Shaping a minibinder to a CENP-V/GFA domain

The site on this bacterial CENP-V/GFA domain-containing protein poses a mixed chemical problem. Its strands offer aromatic and aliphatic side chains, while the surrounding loops carry charges and exposed backbone. A binder has to cover the oily parts and provide partners for the polar groups it takes out of water.

Target sequence: MTKKTYHGSCHCGAVAFEARIDFDKGTTRCNCSICTKSRFWFAIVPPEDFKVEKGEDQLSDYSWIPPRKSESHLRYRFCKTCGVRTFAEGNGAKFYAVSIAALDGIEQDADQLAKSLKFNDGRHDDLKHAPADTRLL

Starting minibinder, 67 residues with three helices: QLSPPEQIMREFIDAELRDVEATPGLPYPPDVGDPDAVHFAQYALQVIPGGEALVDELIEVMDLARQ

Backbone model:
């Protein structure tokens, strides 16, 4: 299967974006503190496969420096009006984590999307494996 | 020699190692996790051919923080 072009947006329409995603590369849900609080289900794309179509100036951001760390390497972007999280930026837009929930028209690819899902136990920094319990992810 | 995606991942791994070496003996809270590491691991696995080896290296660096 190949990349498809998806359009995504926040709820109020102030922010819109385009991403080219191949769901066979996987999508992620994680139990780390940020993903738990935001319900962030994402796919990773390189910068050539992503662009903001509308409302770059309507985005706000959140970065968090974990204990023992000297800096944050992610910027979580959300619509400053409606609060919907749309994507995150890695290392100053060197890659993007695109929110699946923000994409339009994904129901026509629901079977592929369902097969794409991988869980990570990020709370314990288990970068390869699911937590024992995924029922609330 | 390194592709741009490999260089991005290398820079993250090197930054992690610097933080581990700069904070010897500080406890790493076991129930917080590092969301950055999760995202960079998925970047390596989804974008970088052979990226699992880079994820393995990142795991080794993070394991030093738990000693």
């Amino acid at each position: 299967m190949t990349k498809k072009t998806y359009h995504g947006s926040c709820h109020c329409g102030a922010v819109a974006f385009e991403a080219r995603i191949d769901f066979d590369k996987g999508t992620t849900r994680c139990n780390c503190s940020i993903c738990t609080k935001s319900r962030f289900w994402f796919a990773i794309v390189p910068p050539e496969d992503f662009k903001v179509e509308k409302g770059e100036d309507q985005l706000s951001d959140y970065s968090w420096i974990p204990p023992r760390k000297s800096e944050s390497h992610l910027r979580y972007r959300f619509c400053k009006t409606c609060g919907v999280r749309t994507f995150a930026e890695g290392n100053g837009a060197k890659f993007y984590a695109v929110s699946i929930a923000a994409l339009d028209g994904i129901e026509q690819d629901a079977d592929q999307l369902a097969k794409s899902l991988k869980f990570n136990d990020g709370r314990h920094d288990d970068l390869k494996h699911a937590p024992a319990d995924t029922r609330l992810l | 020699q390194l592709s741009p995606p490999e260089q991005i991942m290398r820079e993250f791994i090197d930054a992690e190692l610097r933080d581990v070496e700069a904070t010897p003996g500080l406890p790493y809270p076991p129930d917080v996790g590092d969301p950055d590491a999760v995202h960079f691991a998925q970047y390596a696995l989804q974008v970088i051919p052979g990226g699992e080896a880079l994820v393995d290296e990142l795991i080794e660096v993070m394991d030093l923080a738990r000693q």

All structures and outcomes here come from a model that predicts structure, and none has been tested in the laboratory. Each candidate carries one or two swaps and is compared with the template, the best design so far. Target residues are always labelled as such, and all others belong to the binder.

1. The first candidate swaps I to Y at position 59 and R to H at position 66, both in helix 3. I59 rests on target L127 and K128, while R66 bonds to the target H124 backbone and forms a salt bridge with target D125. The pair ranks about level with the template, which stays. Y59 adds target D126 to its contacts and H66 hydrogen bonds to target D125, so gains and losses may cancel.

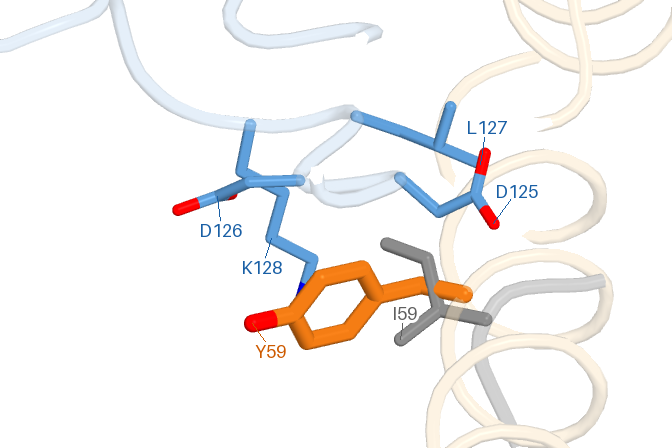
I to Y at position 59 beside target D125 to K128, with the old side chain gray, the new one orange and target residues blue. Only one of the repeated predictions is pictured each time, with dashes for its possible hydrogen bonds; only those that persist from model to model count as bonds in the text.

2. In helix 1, A to S at position 15 alters a residue that only grazes target E71 and H73. The ranking is essentially unchanged, and the swap is dropped. Serine hydrogen bonds to both, but such bonds may merely replace those made with water.

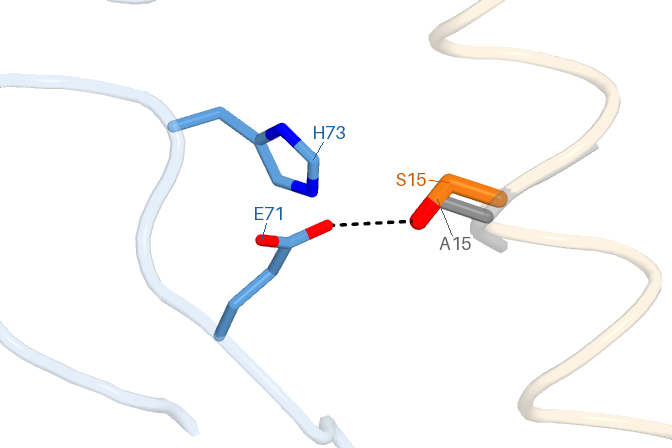
A to S at position 15, with target E71 and H73.

3. D to N at position 19 neutralizes a helix 1 residue that touches target K69 and hydrogen bonds to target S70. This candidate scores on a par with the template and is set aside. Asparagine keeps only the contact with target K69, suggesting that the lost bonds contribute little.

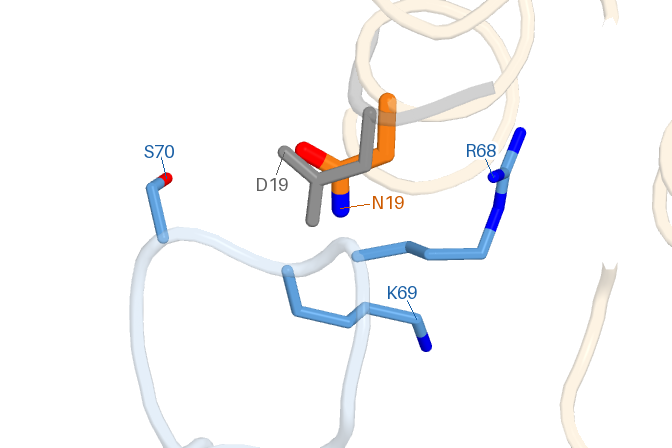
D to N at position 19, with target R68, K69 and S70.

4. V to M at position 38 lengthens a helix 2 side chain that sits against target C30. The candidate outperforms the template in silico by a wide margin and replaces it. Methionine reaches target N120 and L127, and Q42 trades its hydrogen bond with target N120 for one with the target L127 backbone. A flexible, nonpolar chain probably fills space that valine cannot reach.

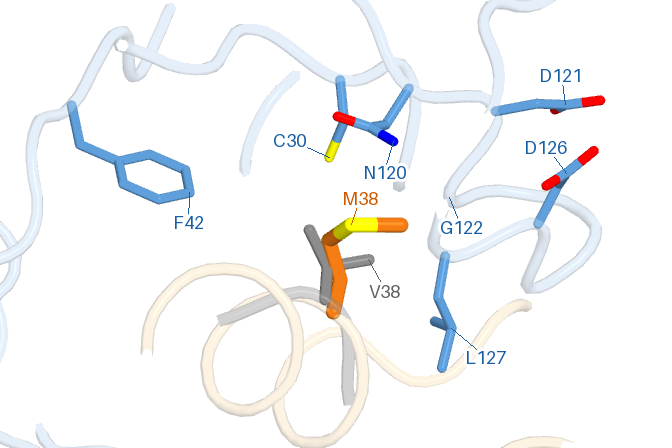
V to M at position 38, with target C30, N120 and L127.

5. At the start of helix 2, P to S at position 35 removes a ring that nestles against target C32, I34 and W64. It ranks far worse. Serine finds no lasting contact, and nearby D31 and G33 lose hydrogen bonds to the target. Proline likely supplies both nonpolar surface and a rigid end to the preceding loop.

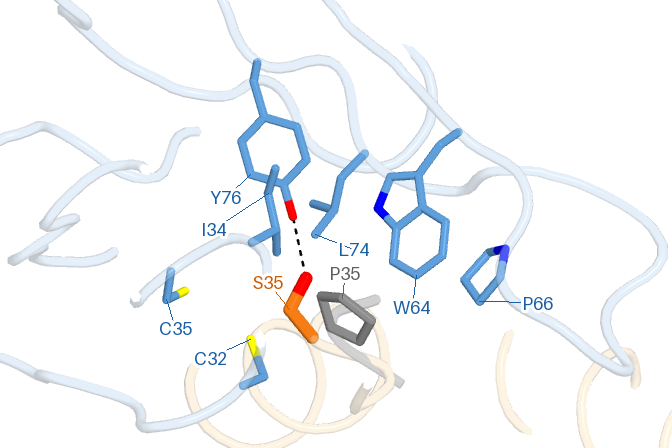
P to S at position 35, with target C32, I34 and W64.

6. D to I at position 34 changes a loop residue that touches target P66, pairs with target K69 and bonds through its backbone to target D125. The result scores far below the template. Isoleucine keeps the backbone bond and lies against target P66 and D125, but the salt bridge is gone. A branched, oily group seems ill suited to these charged surroundings.

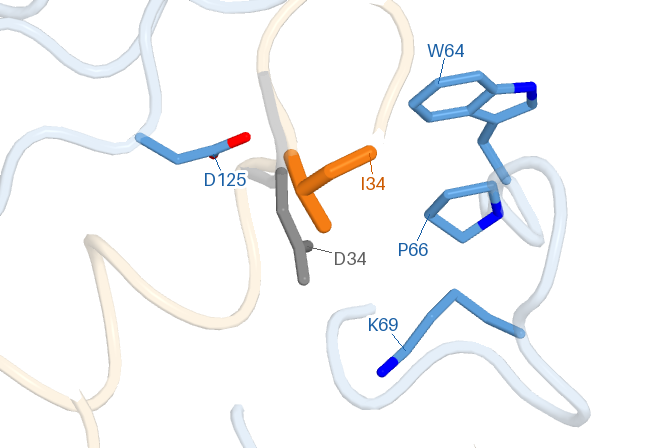
D to I at position 34, with target P66, K69 and D125.

7. I to Q at position 59 puts an amide where isoleucine leans on target L127 and K128. This candidate ranks better and becomes the template, carrying M38 with it. Glutamine still touches target L127 and hydrogen bonds to the backbone of target D125 and L127, probably satisfying polar groups that a hydrocarbon can only cover.

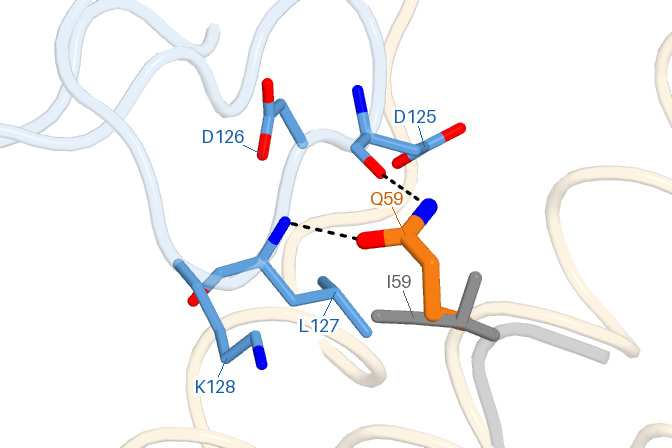
I to Q at position 59, with target D125, L127 and K128.

8. In helix 2, F to H at position 40 replaces a ring lying against target H73, N91 and F95. The candidate underperforms heavily in silico. Histidine contacts target L74 instead, and Q42 loses its bond to the target L127 backbone. The smaller, more polar ring apparently cannot span the same patch.

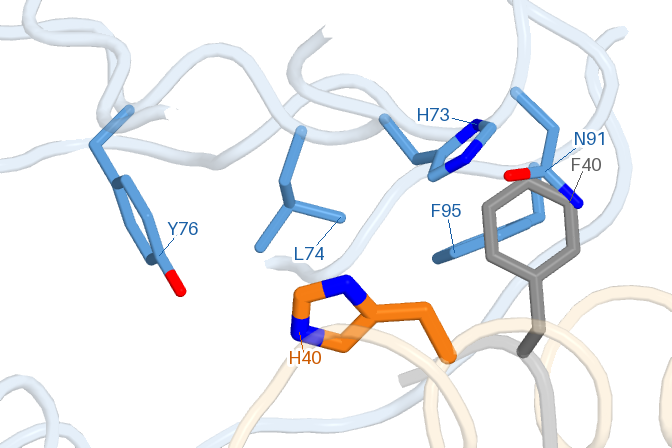
F to H at position 40, with target H73, L74, N91 and F95.

9. V to W at position 32 enlarges a loop residue that touches target W64 and P67. It scores below the template. Tryptophan meets target S33 instead, and D31 loses its hold on target R123 and H124, suggesting that the bulk displaces the loop.

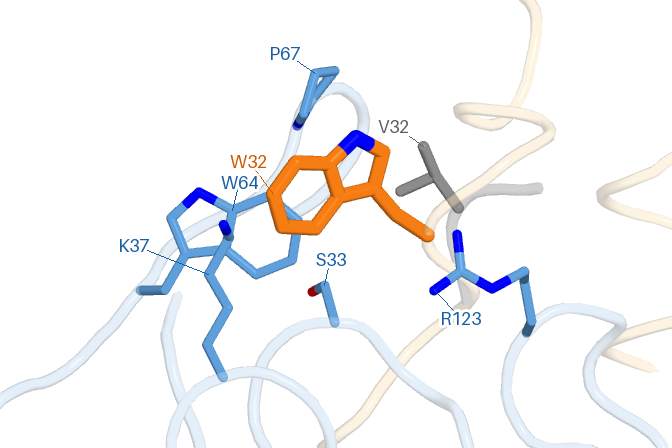
V to W at position 32, with target S33, W64 and P67.

10. G to S at position 33 adds a side chain where the loop makes a backbone-to-backbone hydrogen bond with target R123. This ranks far worse than the template. Serine touches target R123 but bonds to the target G122 backbone instead, and Y28 and D31 lose contacts. The original geometry probably depends on glycine's small size or backbone freedom.

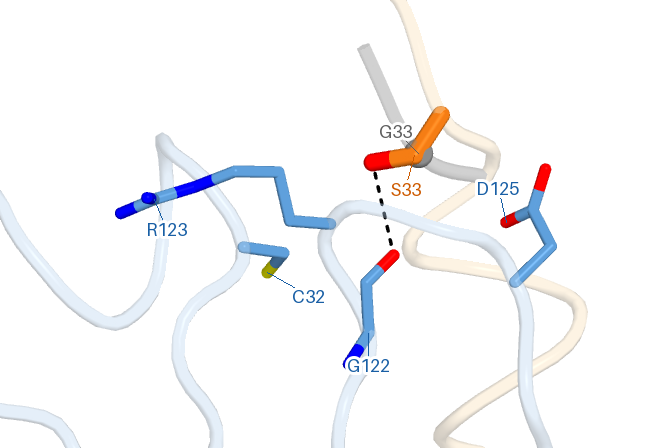
G to S at position 33, with target G122 and R123.

11. F to L at position 40 sets an aliphatic group where phenylalanine meets target H73, N91 and F95. The candidate underperforms in silico. Leucine retains only target F95, and neighbouring M38 and Q42 lose contacts. Nonpolar character alone seems insufficient without the ring's broad face.

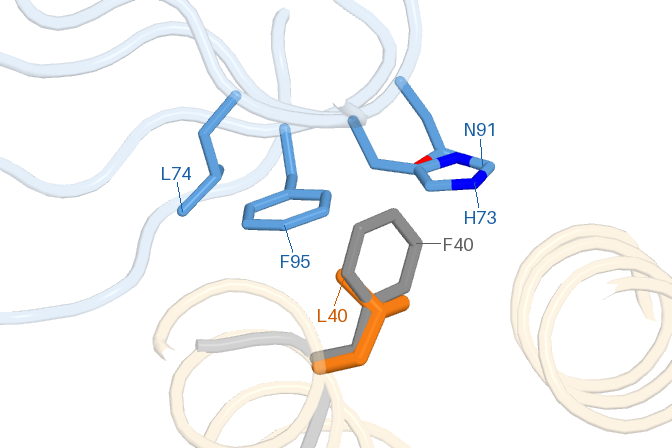
F to L at position 40, with target H73, N91 and F95.

12. Q to W at position 59 replaces the amide that bonds to the backbone of target D125 and L127. It scores far below the template. Tryptophan lies against both residues but bonds to neither. Since tyrosine is tolerated in place of isoleucine in the first candidate, the lost bonds may matter as much as the added bulk.

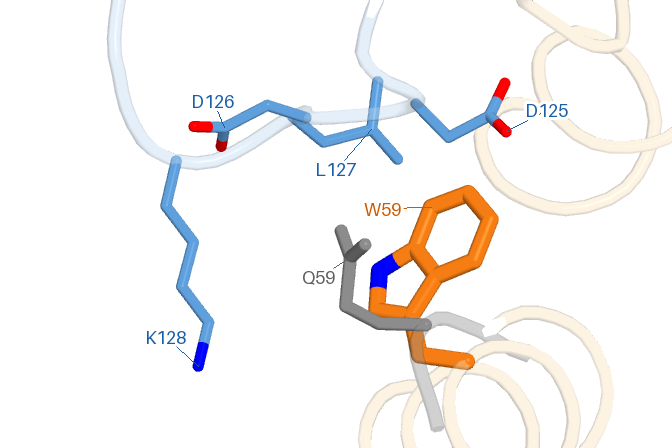
Q to W at position 59, with target D125 and L127.

13. This candidate combines I to V at position 8, in helix 1, with F to H at position 40. I8 touches target K94, and F40 touches target H73, N91 and F95. Together they rank far worse. The binder shifts on the target, V8 has no stable contact, and H40 meets target H73 and L74 while bonding to target N91. Histidine is the likelier cause, given its result alone.

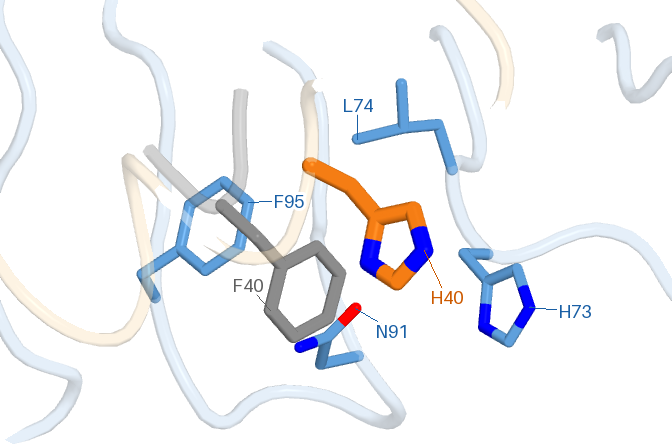
F to H at position 40 in the double swap, with target H73, L74 and N91.

14. M to E at position 38 comes with M to W at position 62, in helix 3. In the template, M38 contacts target C30, N120 and L127, and M62 contacts target D125. The pair underperforms greatly in silico. Glutamate bonds to target N120 but leaves target L127, while W62 stays on target D125. Burying a charge may be costly, though neither swap is tested alone.

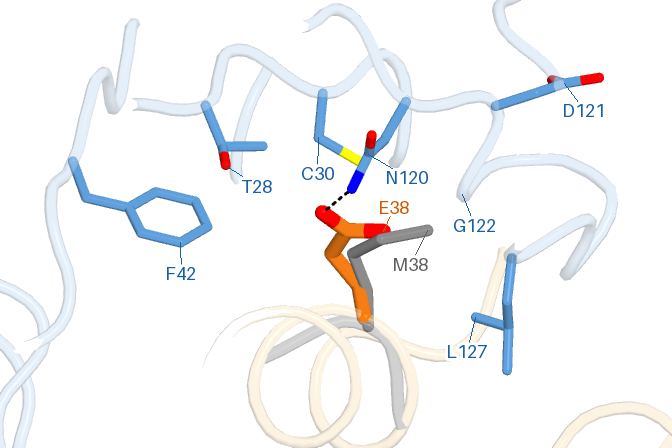
M to E at position 38, with target C30, N120 and L127.

15. D to K at position 34 reverses the charge that pairs with target K69. The candidate ranks worse. Lysine touches target P66 and K69 and keeps the backbone bond to target D125. As with isoleucine, the missing salt bridge is the likely cost, although a flexible polar chain seems easier to accommodate.

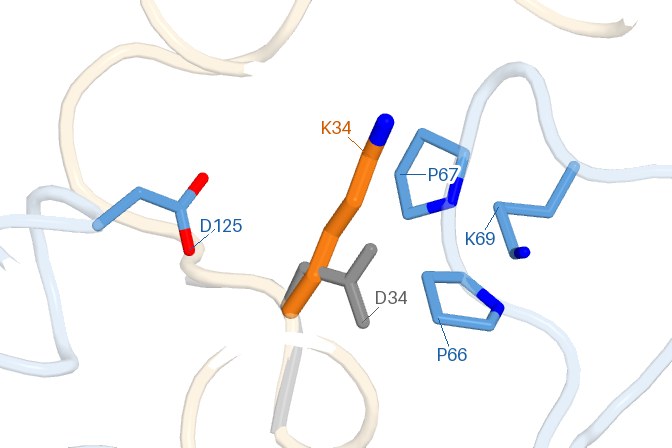
D to K at position 34, with target P66, K69 and D125.

16. Q to L at position 42 changes a helix 2 residue that lies against target T28, F42 and I44 and bonds to target T28 and the target L127 backbone. It scores below the template. Leucine still touches target T28 and F42 but makes no hydrogen bonds, suggesting that this spot calls for a polar tip.

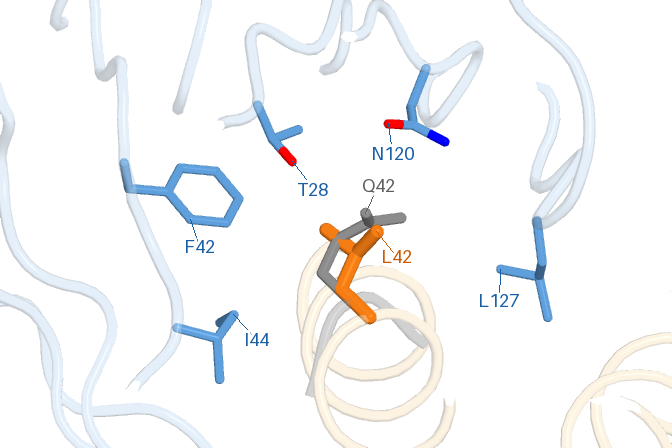
Q to L at position 42, with target T28, F42, I44 and L127.

17. I to V at position 8 is now paired with H to A at position 39, in helix 2. I8 touches target K94, and H39 sits against target F42, L74 and Y76. The candidate scores above the template, and both swaps are carried forward. V8 keeps its contact, while alanine meets target L74 and F95. A methyl group may suit this nonpolar patch better than histidine, but neither swap can be credited separately.

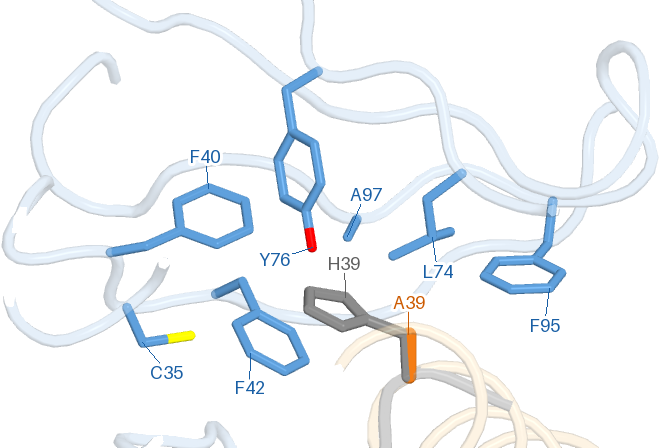
H to A at position 39, with target F42, L74, Y76 and F95.

18. Y to T at position 28, in the loop, accompanies L to Y at position 64, in helix 3. Y28 lies on target P67 and R68 and bonds to target D125, whereas L64 only brushes target R68. The combination ranks worse. Neither new residue holds a steady contact with the target. Losing the reach of Y28 is a plausible cause, though it is not isolated.

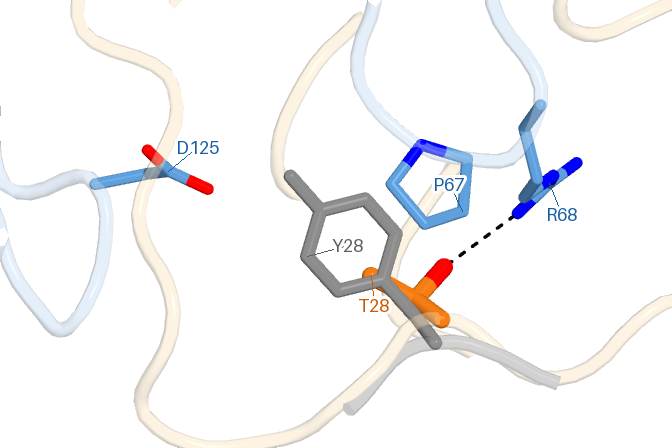
Y to T at position 28, with target P67, R68 and D125.

19. P to Q at position 30, in the loop, joins M to W at position 38. P30 skims target R123 and H124, and M38 contacts target C30, N120 and L127. This candidate scores far below the template. Q30 remains peripheral, while W38 lies against target C30, C32, C35 and F42, and Q42 loses its bond to the target L127 backbone. The rigid ring may fit poorly, but removing proline could also loosen the loop.

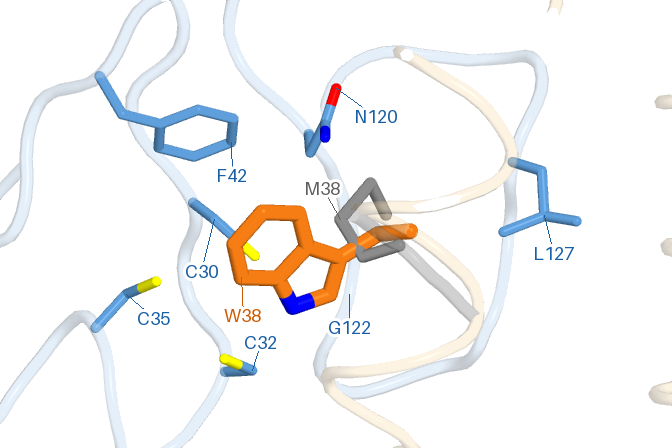
M to W at position 38, with target C30, C32, C35 and F42.

The best design overall is candidate 17, which ranks far better than the start and has a confidently predicted interface. It carries I to V at position 8, V to M at position 38, H to A at position 39 and I to Q at position 59.

Final sequence: QLSPPEQVMREFIDAELRDVEATPGLPYPPDVGDPDAMAFAQYALQVIPGGEALVDELQEVMDLARQ

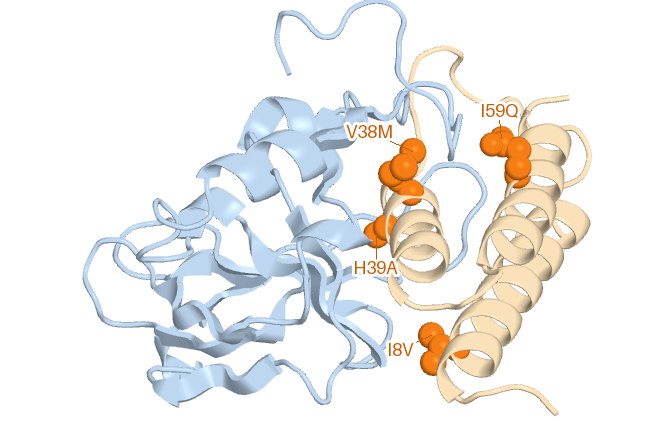
The final complex, with the target pale blue, the binder pale orange and side chains that differ from the start as orange spheres.

The predictions favor an interface carried by helix 2, the loop before it and position 59 of helix 3. On helix 2, they prefer flexible, nonpolar methionine at 38 to reach target N120 and L127, a phenyl ring at 40 against target H73, N91 and F95, and glutamine at 42 for both packing and hydrogen bonds. Small alanine at 39 is favored in combination with valine at 8. At 59, the preference is for an amide that bonds to the backbone of target D125 and L127.

In the loop, the modelled site favors compact valine at 32, glycine at 33, an acid at 34 facing target K69, proline at 35 and probably tyrosine at 28. The swaps to avoid are those that crowd or reshape this loop, remove its salt bridge, replace the phenyl ring at 40 with histidine or leucine, or exchange the amides at 42 and 59 for oily groups. Charge or great bulk at 38 also looks unfavorable, on the evidence of paired swaps. Hydrogen bonds gained or lost at 15 and 19 make little difference, so predicted binding appears to depend more on where a polar contact sits than on simply having one.